Scientist: The target is the transcription antitermination protein NusB from Kordiimonadales: MAQKNKSGGARSAARLAAVQATYQLLMSEEPNAVLTIDEYKKHRLGKEIEGIEFAKADEKLFSDVVEGTWNRAEELNSLIGSSLKDGWSTDRLEKLIHAILLTGAYELSARPDVPTAVIITEYVDVTHAFCERQEASFVNGVLDKIGKTVRS

The starting design is a 65-residue minibinder: NEEKEELKQKLKEAIYFLFVIIGALREADDDDDDEEYKKKLKKKLKKAKKEAKKAEEKYIKVINQ

In silico complex, binder last:
């Protein structure tokens, strides 16, 4: 089936925004998920900038993913670390890739209502927009392992 | 202090712009939009990635001092 559903666009926009917010939290000296979520709802989600229009984000999904990811970051980092190849640690991850993995791992762990393939495809698609194929393959492999761990 | 806050704000803006372009490009791909429009977005994306990386590096240096 073609990917034409604008309602699905709202969920995809929410996931992209959640990655962005999680990145911001990772870079913060005093991260505060509640304040960051509020900032995004008021000023970032669904806003036109430089004439670029995009789908409005599903605010409930956005809030759930950001708050849930950050509140469980220690657990999620452990899952990511266990899924990395030997010699890798989450400390060595580029911050944007780290944010993608954290949010993807959260959804796999906390959103059984969303099919595994949908979650992985969404976060791999985010990675493709950022990065080259190597990084997308890496994200796919890590999230696949996490999904098998938490969703068997 | 003021330099750290300025760099932090510049990083936030660079990242926001980067993510807006990514969102628009993903939406354009889903809608089979004009190839010329998608090409313009991809060019903007390359620049936005460089600016976001540069802003990130500057901010990290300041907070690690």
């Amino acid at each position: 089936m073609a990917q034409k559903n604008k309602s699905g666009g709202a969920r995809s926009a929410a996931r992209l925004a959640a990655v962005q917010a999680t990145y911001q939290l990772l870079m913060s000296e005093e991260p505060n998920a509640v304040l960051t979520i509020d900032e995004y709802k008021k000023h970032r989600l669904g806003k036109e900038i430089e004439g670029i229009e995009f789908a409005k984000a599903d605010e409930k999904l956005f809030s759930d993913v950001v708050e849930g990811t950050w509140n469980r970051a220690e657990e999620l980092n452990s899952l990511i670390g266990s899924s990395l190849k030997d010699g890798w640690s989450t400390d060595r991850l580029e911050k944007l890739i780290h944010a993608i993995l954290l949010t993807g791992a959260y959804e796999l762990s906390a959103r059984p209502d969303v099919p595994t393939a949908v979650i992985i495809t969404e976060y791999v698609d985010v990675t493709h927009a950022f990065c080259e194929r190597q990084e997308a393959s890496f994200v796919n492999g890590v999230l696949d392992k996490i999904g098998k761990t938490v969703r068997s | 202090n003021e330099e750290k806050e300025e760099l932090k704000q510049k990083l936030k803006e660079a990242i926001y712009f980067l993510f807006v372009i990514i969102g628009a490009l993903r939406e354009a791909d889903d809608d089979d939009d004009d190839e010329e429009y998608k090409k313009k977005l991809k060019k903007k994306l390359k620049k936005a990635k460089k600016e976001a990386k540069k802003a990130e590096e500057k901010y990290i240096k300041v907070i690690n001092q």

Where do they meet?

Colleague: The site is mostly helical. It includes the target's hydrophobic L16, V19, Y23, M27, L96 and F130, polar Q20 and Q24, and loops carrying E29, I52 and F54. The binder's first helix makes most of the contacts, with some from its second. Every structure and outcome here is a prediction, and none has been checked by experiment.

Scientist: What happens with K4M and K12A in the binder's first helix?

Colleague: That design ranks worse. K4 had a salt bridge with the target's E29, while K12 paired with its E39 and leaned on its Q24. Neither replacement holds a steady contact, so losing the charge pairs probably costs something.

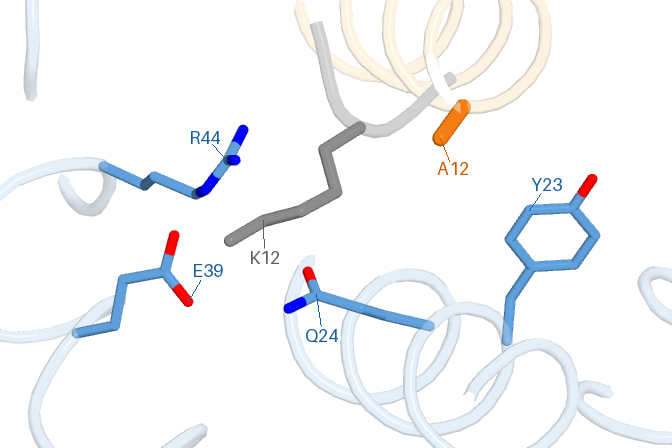
K12A beside the target's Y23, Q24, E39 and R44, with the old side chain gray, the new one orange and target residues blue. Only one of the repeated predictions is pictured each time, with dashes for its possible hydrogen bonds; some don't hold up in repeat predictions, and the text doesn't count them.

Scientist: And F19Y, R26H and I63W?

Colleague: They are expected to hurt badly, and the binder has no reliable placement. F19 had nestled among the target's L16, V19, Q20, L96 and F130, a largely greasy pocket where a hydroxyl may be hard to bury. R26 only grazed the target and I63 rested on its E29, but any of the swaps could contribute.

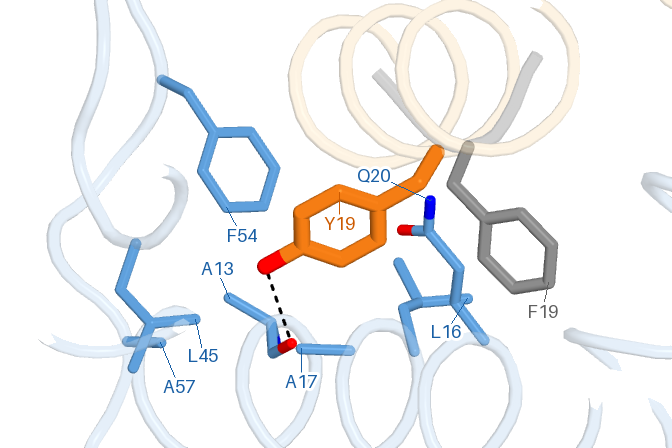
F19Y with the target's L16, Q20 and F54.

Scientist: How about I22K with Y59F?

Colleague: This is a far poorer predicted binder, again without a trustworthy pose. I22 sat against the target's L16, A129 and F130, and Y59, on the second helix, against its M27. Putting a charge in that nonpolar patch seems a likelier problem than removing a hydroxyl.

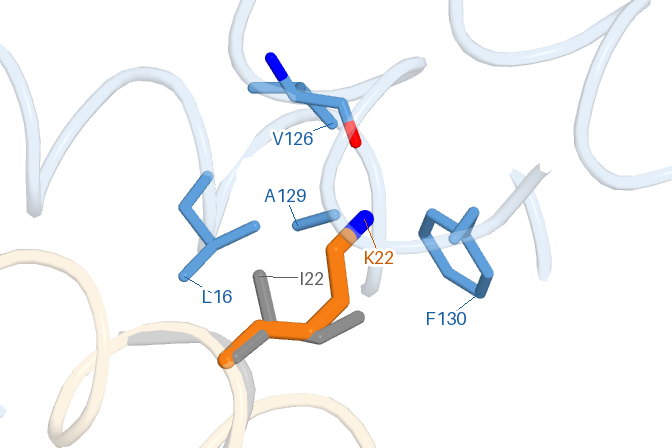
I22K laid onto the earlier design's pose, near the target's L16, V126, A129 and F130.

Scientist: What do L18N and D30E do?

Colleague: The design ranks worse. N18 still meets the target's F130, though an amide is a less natural partner for the ring than leucine. Position 30 remains marginal. Elsewhere, the binder's K8 reaches the target's M27, but the salt bridges from the binder's K4 and K12 disappear, which may matter more.

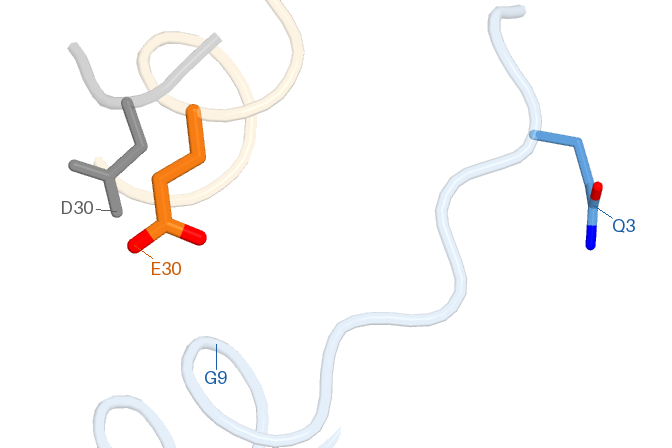
D30E near the target's Q3 and G9.

Scientist: Suppose we make F17A, A24R, D30S and I63M.

Colleague: That is expected to be a weaker binder. F17 covered the target's I49 and E50, which alanine cannot reach, and the binder's V20 also leaves the target's F54. R24 and S30 find no steady partner, while M63 stays on the target's E29. Reduced hydrophobic cover of the loop is a plausible cause.

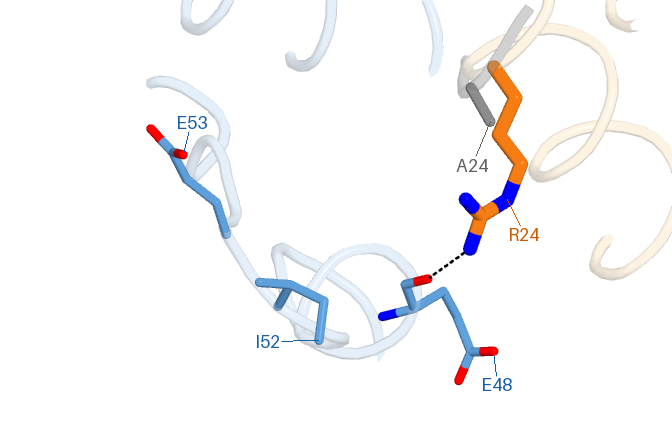
A24R near the target's E48, I52 and E53.

Scientist: What about I15V, F17Q, F19M and E27N?

Colleague: Together they are expected to hurt. On the target, M19 keeps L16 and Q20 but trades V19, L96 and F130 for A17 and F54. Q17 only brushes the loop, and N27 exchanges contacts with the target's F54 and A55 for a hydrogen bond to the E53 backbone. V15 retains the target's Y23 and adds Q20. The missing aromatic rings look the likeliest cost.

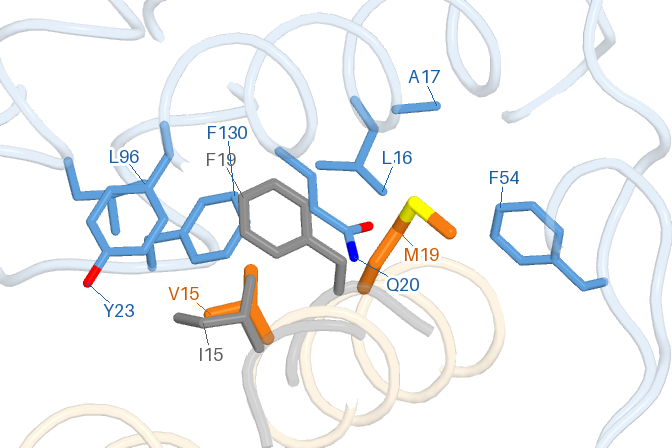
F19M and I15V with the target's L16, Q20, Y23, F54, L96 and F130.

Scientist: How do K4H, Y16W and E27F fare?

Colleague: They give a poorer predicted binder. W16 spreads onto the target's Q20, Y40 and F54, but loses tyrosine's hydrogen bond to the R44 backbone. F27 reaches the target's G9, S12 and A13 while giving up a hydrogen bond to A55. H4 forfeits the salt bridge, and the binder's F19 slips off the target's L96. The added bulk apparently doesn't repay those losses.

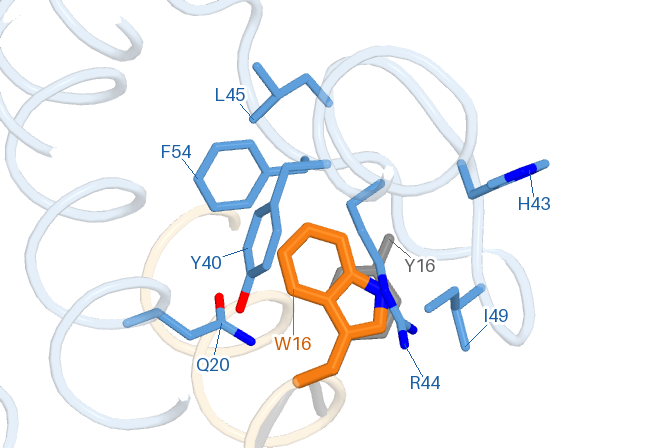
Y16W among the target's Q20, Y40, R44, I49 and F54.

Scientist: And K12Y, F19G and V20M?

Colleague: That design ranks worse. Glycine leaves the pocket around F19 nearly empty and tends to destabilize helices, which may explain it. M20 keeps the target's I49 and F54 but loses I52. Y12 exchanges the salt bridge for a hydrogen bond to the target's Q24 backbone and contact with its M27.

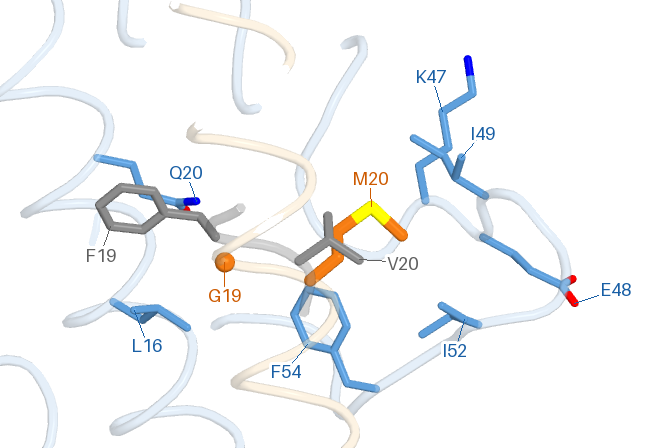
V20M and F19G with the target's L16, Q20, I49, I52 and F54.

Scientist: What comes of I22V with R26W?

Colleague: It is expected to be a stronger binder and becomes the best design so far. Where arginine hardly touched, W26 lies against the target's S12, L16, D125 and V126. V22 keeps isoleucine's partners. The broad ring probably supplies the gain, though the swaps come together. The binder's K4 and K12 lose their salt bridges, K8 takes over the pairing with the target's E29, and the binder's E5 now sits close to that same negative charge.

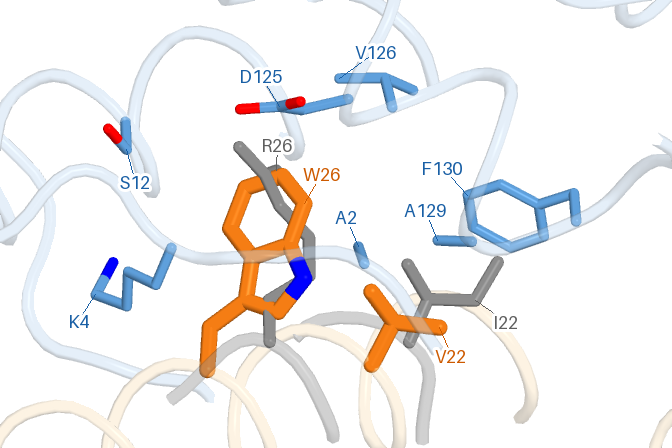
R26W and I22V with the target's S12, D125, V126, A129 and F130.

Scientist: Building on that, what about Y16V, F19Y and E56D?

Colleague: The result ranks far worse, with no dependable pose. Y16 had lain against the target's Q20, R44 and I49, and valine is much shorter. D56 keeps the negative charge that sat near the target's E94. Both designs with F19Y lose their placement, which casts suspicion on the hydroxyl without isolating it.

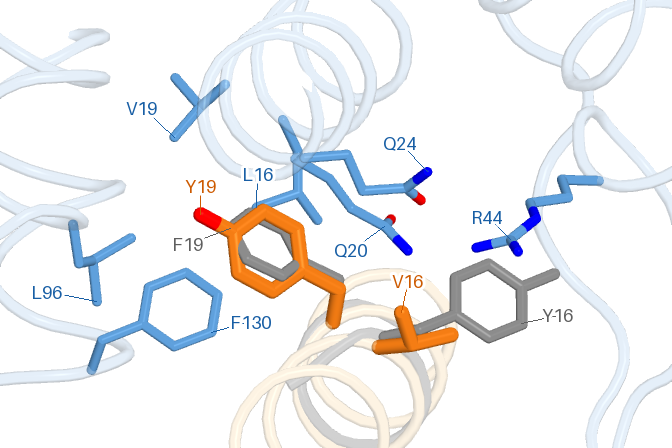
F19Y and Y16V with the target's L16, V19, Q20, R44, L96 and F130.

Scientist: What do L41V and K44R do in the second helix?

Colleague: They are expected to hurt a great deal. Both original residues rested on the target's I52. V41 falls away, and the binder's R44 pairs with the target's E50 instead. The binder's F17 and V20 also lose I52, and K8 loses its salt bridge. The new charge pair seems a poor exchange for all that packing.

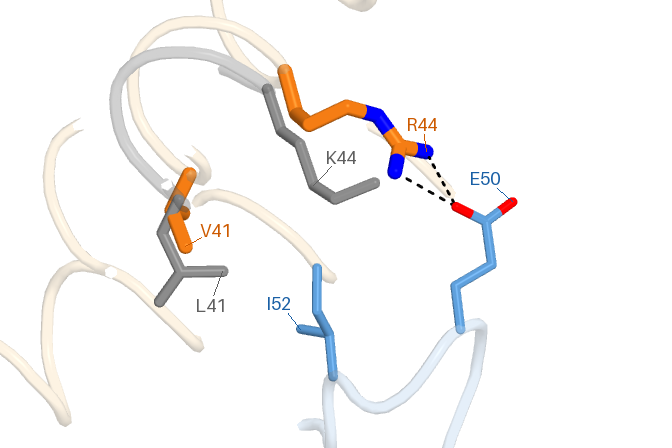
K44R and L41V near the target's E50 and I52.

Scientist: And Y16L, E56K and I60L?

Colleague: This is a better predicted binder, so all three carry forward. K56 lies against the target's E94, replacing a like-charge neighbor with an opposite one, which plausibly helps. The binder's L16 keeps the target's Q20 and trades R44 and I49 for Q24. L60 has no steady contact. The binder's L41 leaves the target's I52 here too, so that contact alone appears dispensable.

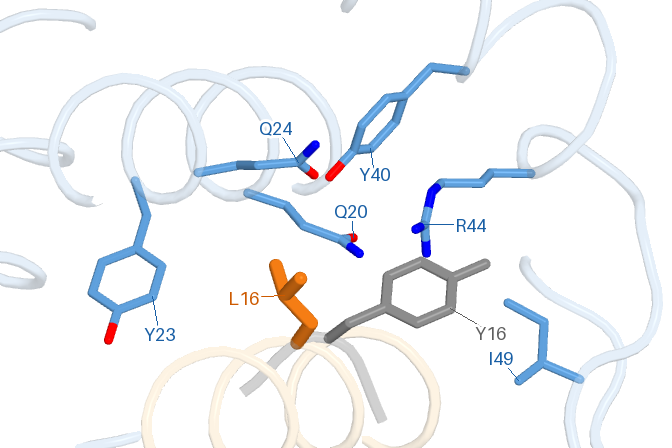
Y16L among the target's Q20, Y23, Q24, R44 and I49.

Scientist: How about K12E, F19I and K56Q?

Colleague: That is expected to be a much weaker binder, and no convincing pose emerges. K12 had rested on the target's M27 and K56 on its E94, so positive charge is removed near acidic residues. Branched isoleucine may also fit the pocket poorly where a flat ring sat. The effects can't be separated.

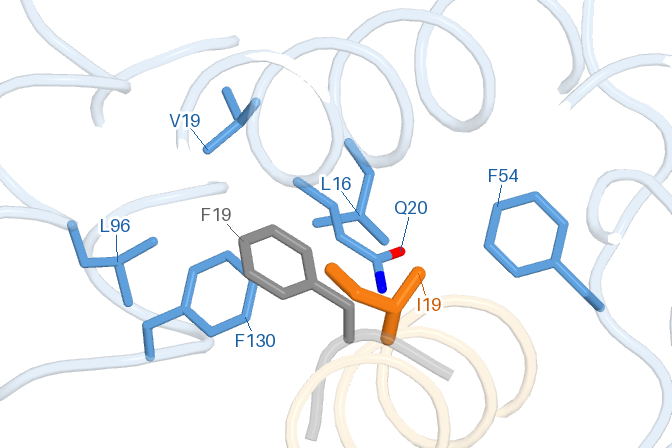
F19I with the target's L16, V19, Q20, L96 and F130.

Scientist: What happens with E5R and I15V?

Colleague: The pair is expected to help, giving the new best design so far. R5 only skims the target's E29, but it removes glutamate's likely repulsion. V15 stays against the target's Y23, and the binder's K12 gains a hydrogen bond to its S28. The charge reversal is a reasonable, unproven explanation.

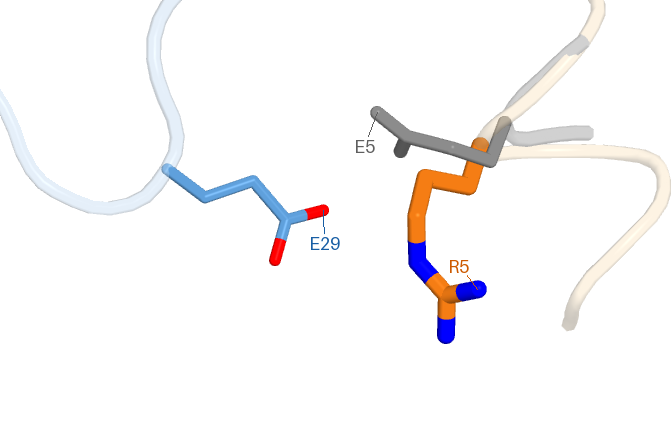
E5R near the target's E29.

Scientist: And L18A, D29E, D34P and K43R?

Colleague: This design ranks better, and all four swaps are kept. A18 retains only a faint touch on the target's F130, where leucine had sat firmly. The other positions, including 34 in the binder's loop, make no steady target contact before or after. The contacts don't explain the gain.

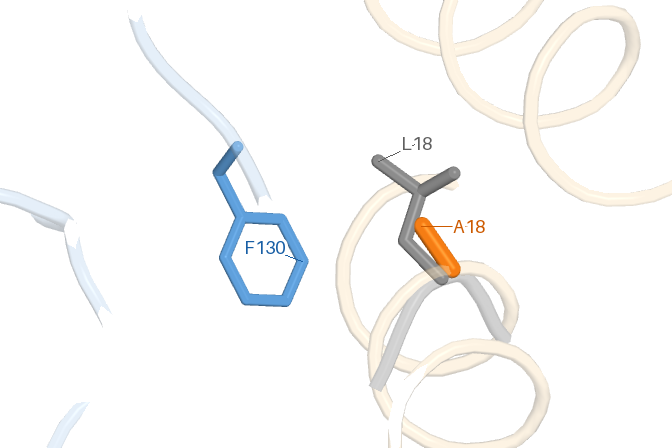
L18A beside the target's F130.

Scientist: What about K12Q, F19L and A24W?

Colleague: They make a poorer predicted binder. L19 keeps the target's Q20, L96 and F130 but misses its L16 and V19, suggesting an underfilled pocket. Q12 adds the target's Y23 but loses the S28 hydrogen bond, and W24 scarcely reaches its E53. The binder's V22 also leaves the target's F130, and D31 loses its salt bridge to the target's K6.

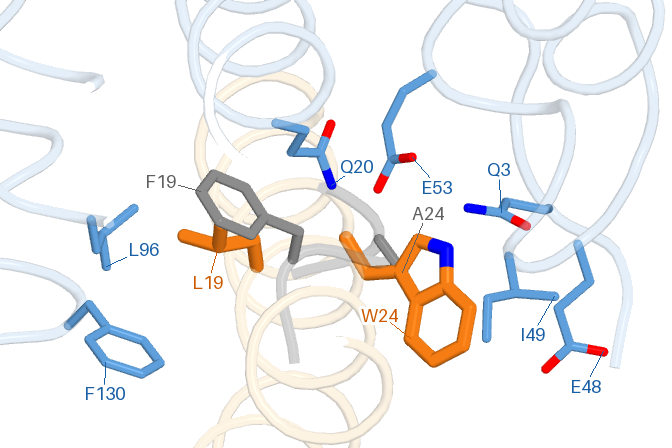
F19L and A24W with the target's Q20, E53, L96 and F130.

Scientist: How do K12L and E27Q fare?

Colleague: The design ranks about the same, so neither is kept. L12 gives up the hydrogen bond to the target's S28 but lies along its Y23, Q24 and M27. Q27 stays on the target's A55 and hydrogen bonds to the backbone of the target's K56. Gains and losses may simply balance.

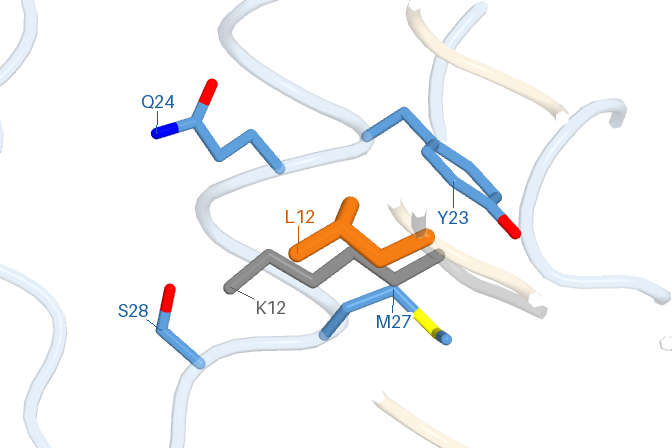
K12L with the target's Y23, Q24, M27 and S28.

Scientist: Which design is best overall?

Colleague: The one carrying E5R, I15V, Y16L, L18A, I22V, R26W, D29E, D34P, K43R, E56K and I60L. It ranks far better than the start and has a confidently predicted interface: NEEKRELKQKLKEAVLFAFVIVGALWEAEDDDDPEEYKKKLKRKLKKAKKEAKKAKEKYLKVINQ

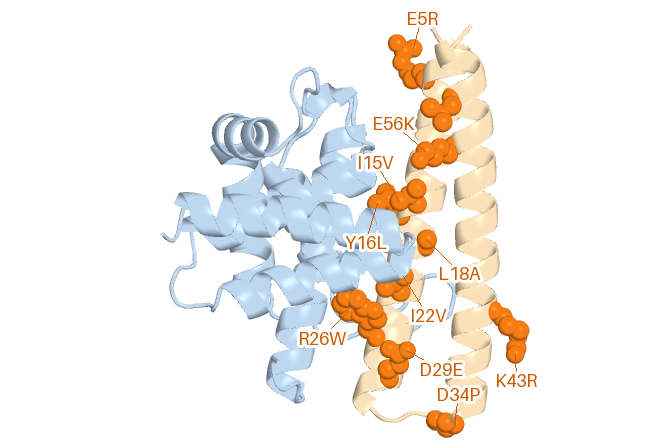
The final complex, with the target pale blue, the binder pale orange and side chains that differ from the start as orange spheres.

Scientist: So what does this target want from a binder?

Colleague: The predictions favor a hydrophobic face on the first helix, though no swap is seen alone. Phenylalanine at binder position 19 fills the pocket formed by the target's L16, V19, Q20, L96 and F130, and every design replacing it ranks worse. Beside it, a compact nonpolar residue suits 22, and tryptophan at 26 covers the target's S12, L16, D125 and V126. The binder's V15 meets the target's Y23, its L16 meets Q20 and Q24, and its F17 and V20 cover the loop at E50 and F54.

Around that core, positive residues are favored at binder positions 5 and 56, facing the target's E29 and E94, and R5 forms a salt bridge in the final design. The binder's D31 pairs with the target's K6, and K49 holds its A129 backbone and F130. Position 12 appears to accept lysine or leucine, and 18 can be small.

The predictions argue against charge at 22, a hydroxyl at 19, acids facing the target's acids, and combining L41V with K44R, which strips the packing around the target's I52.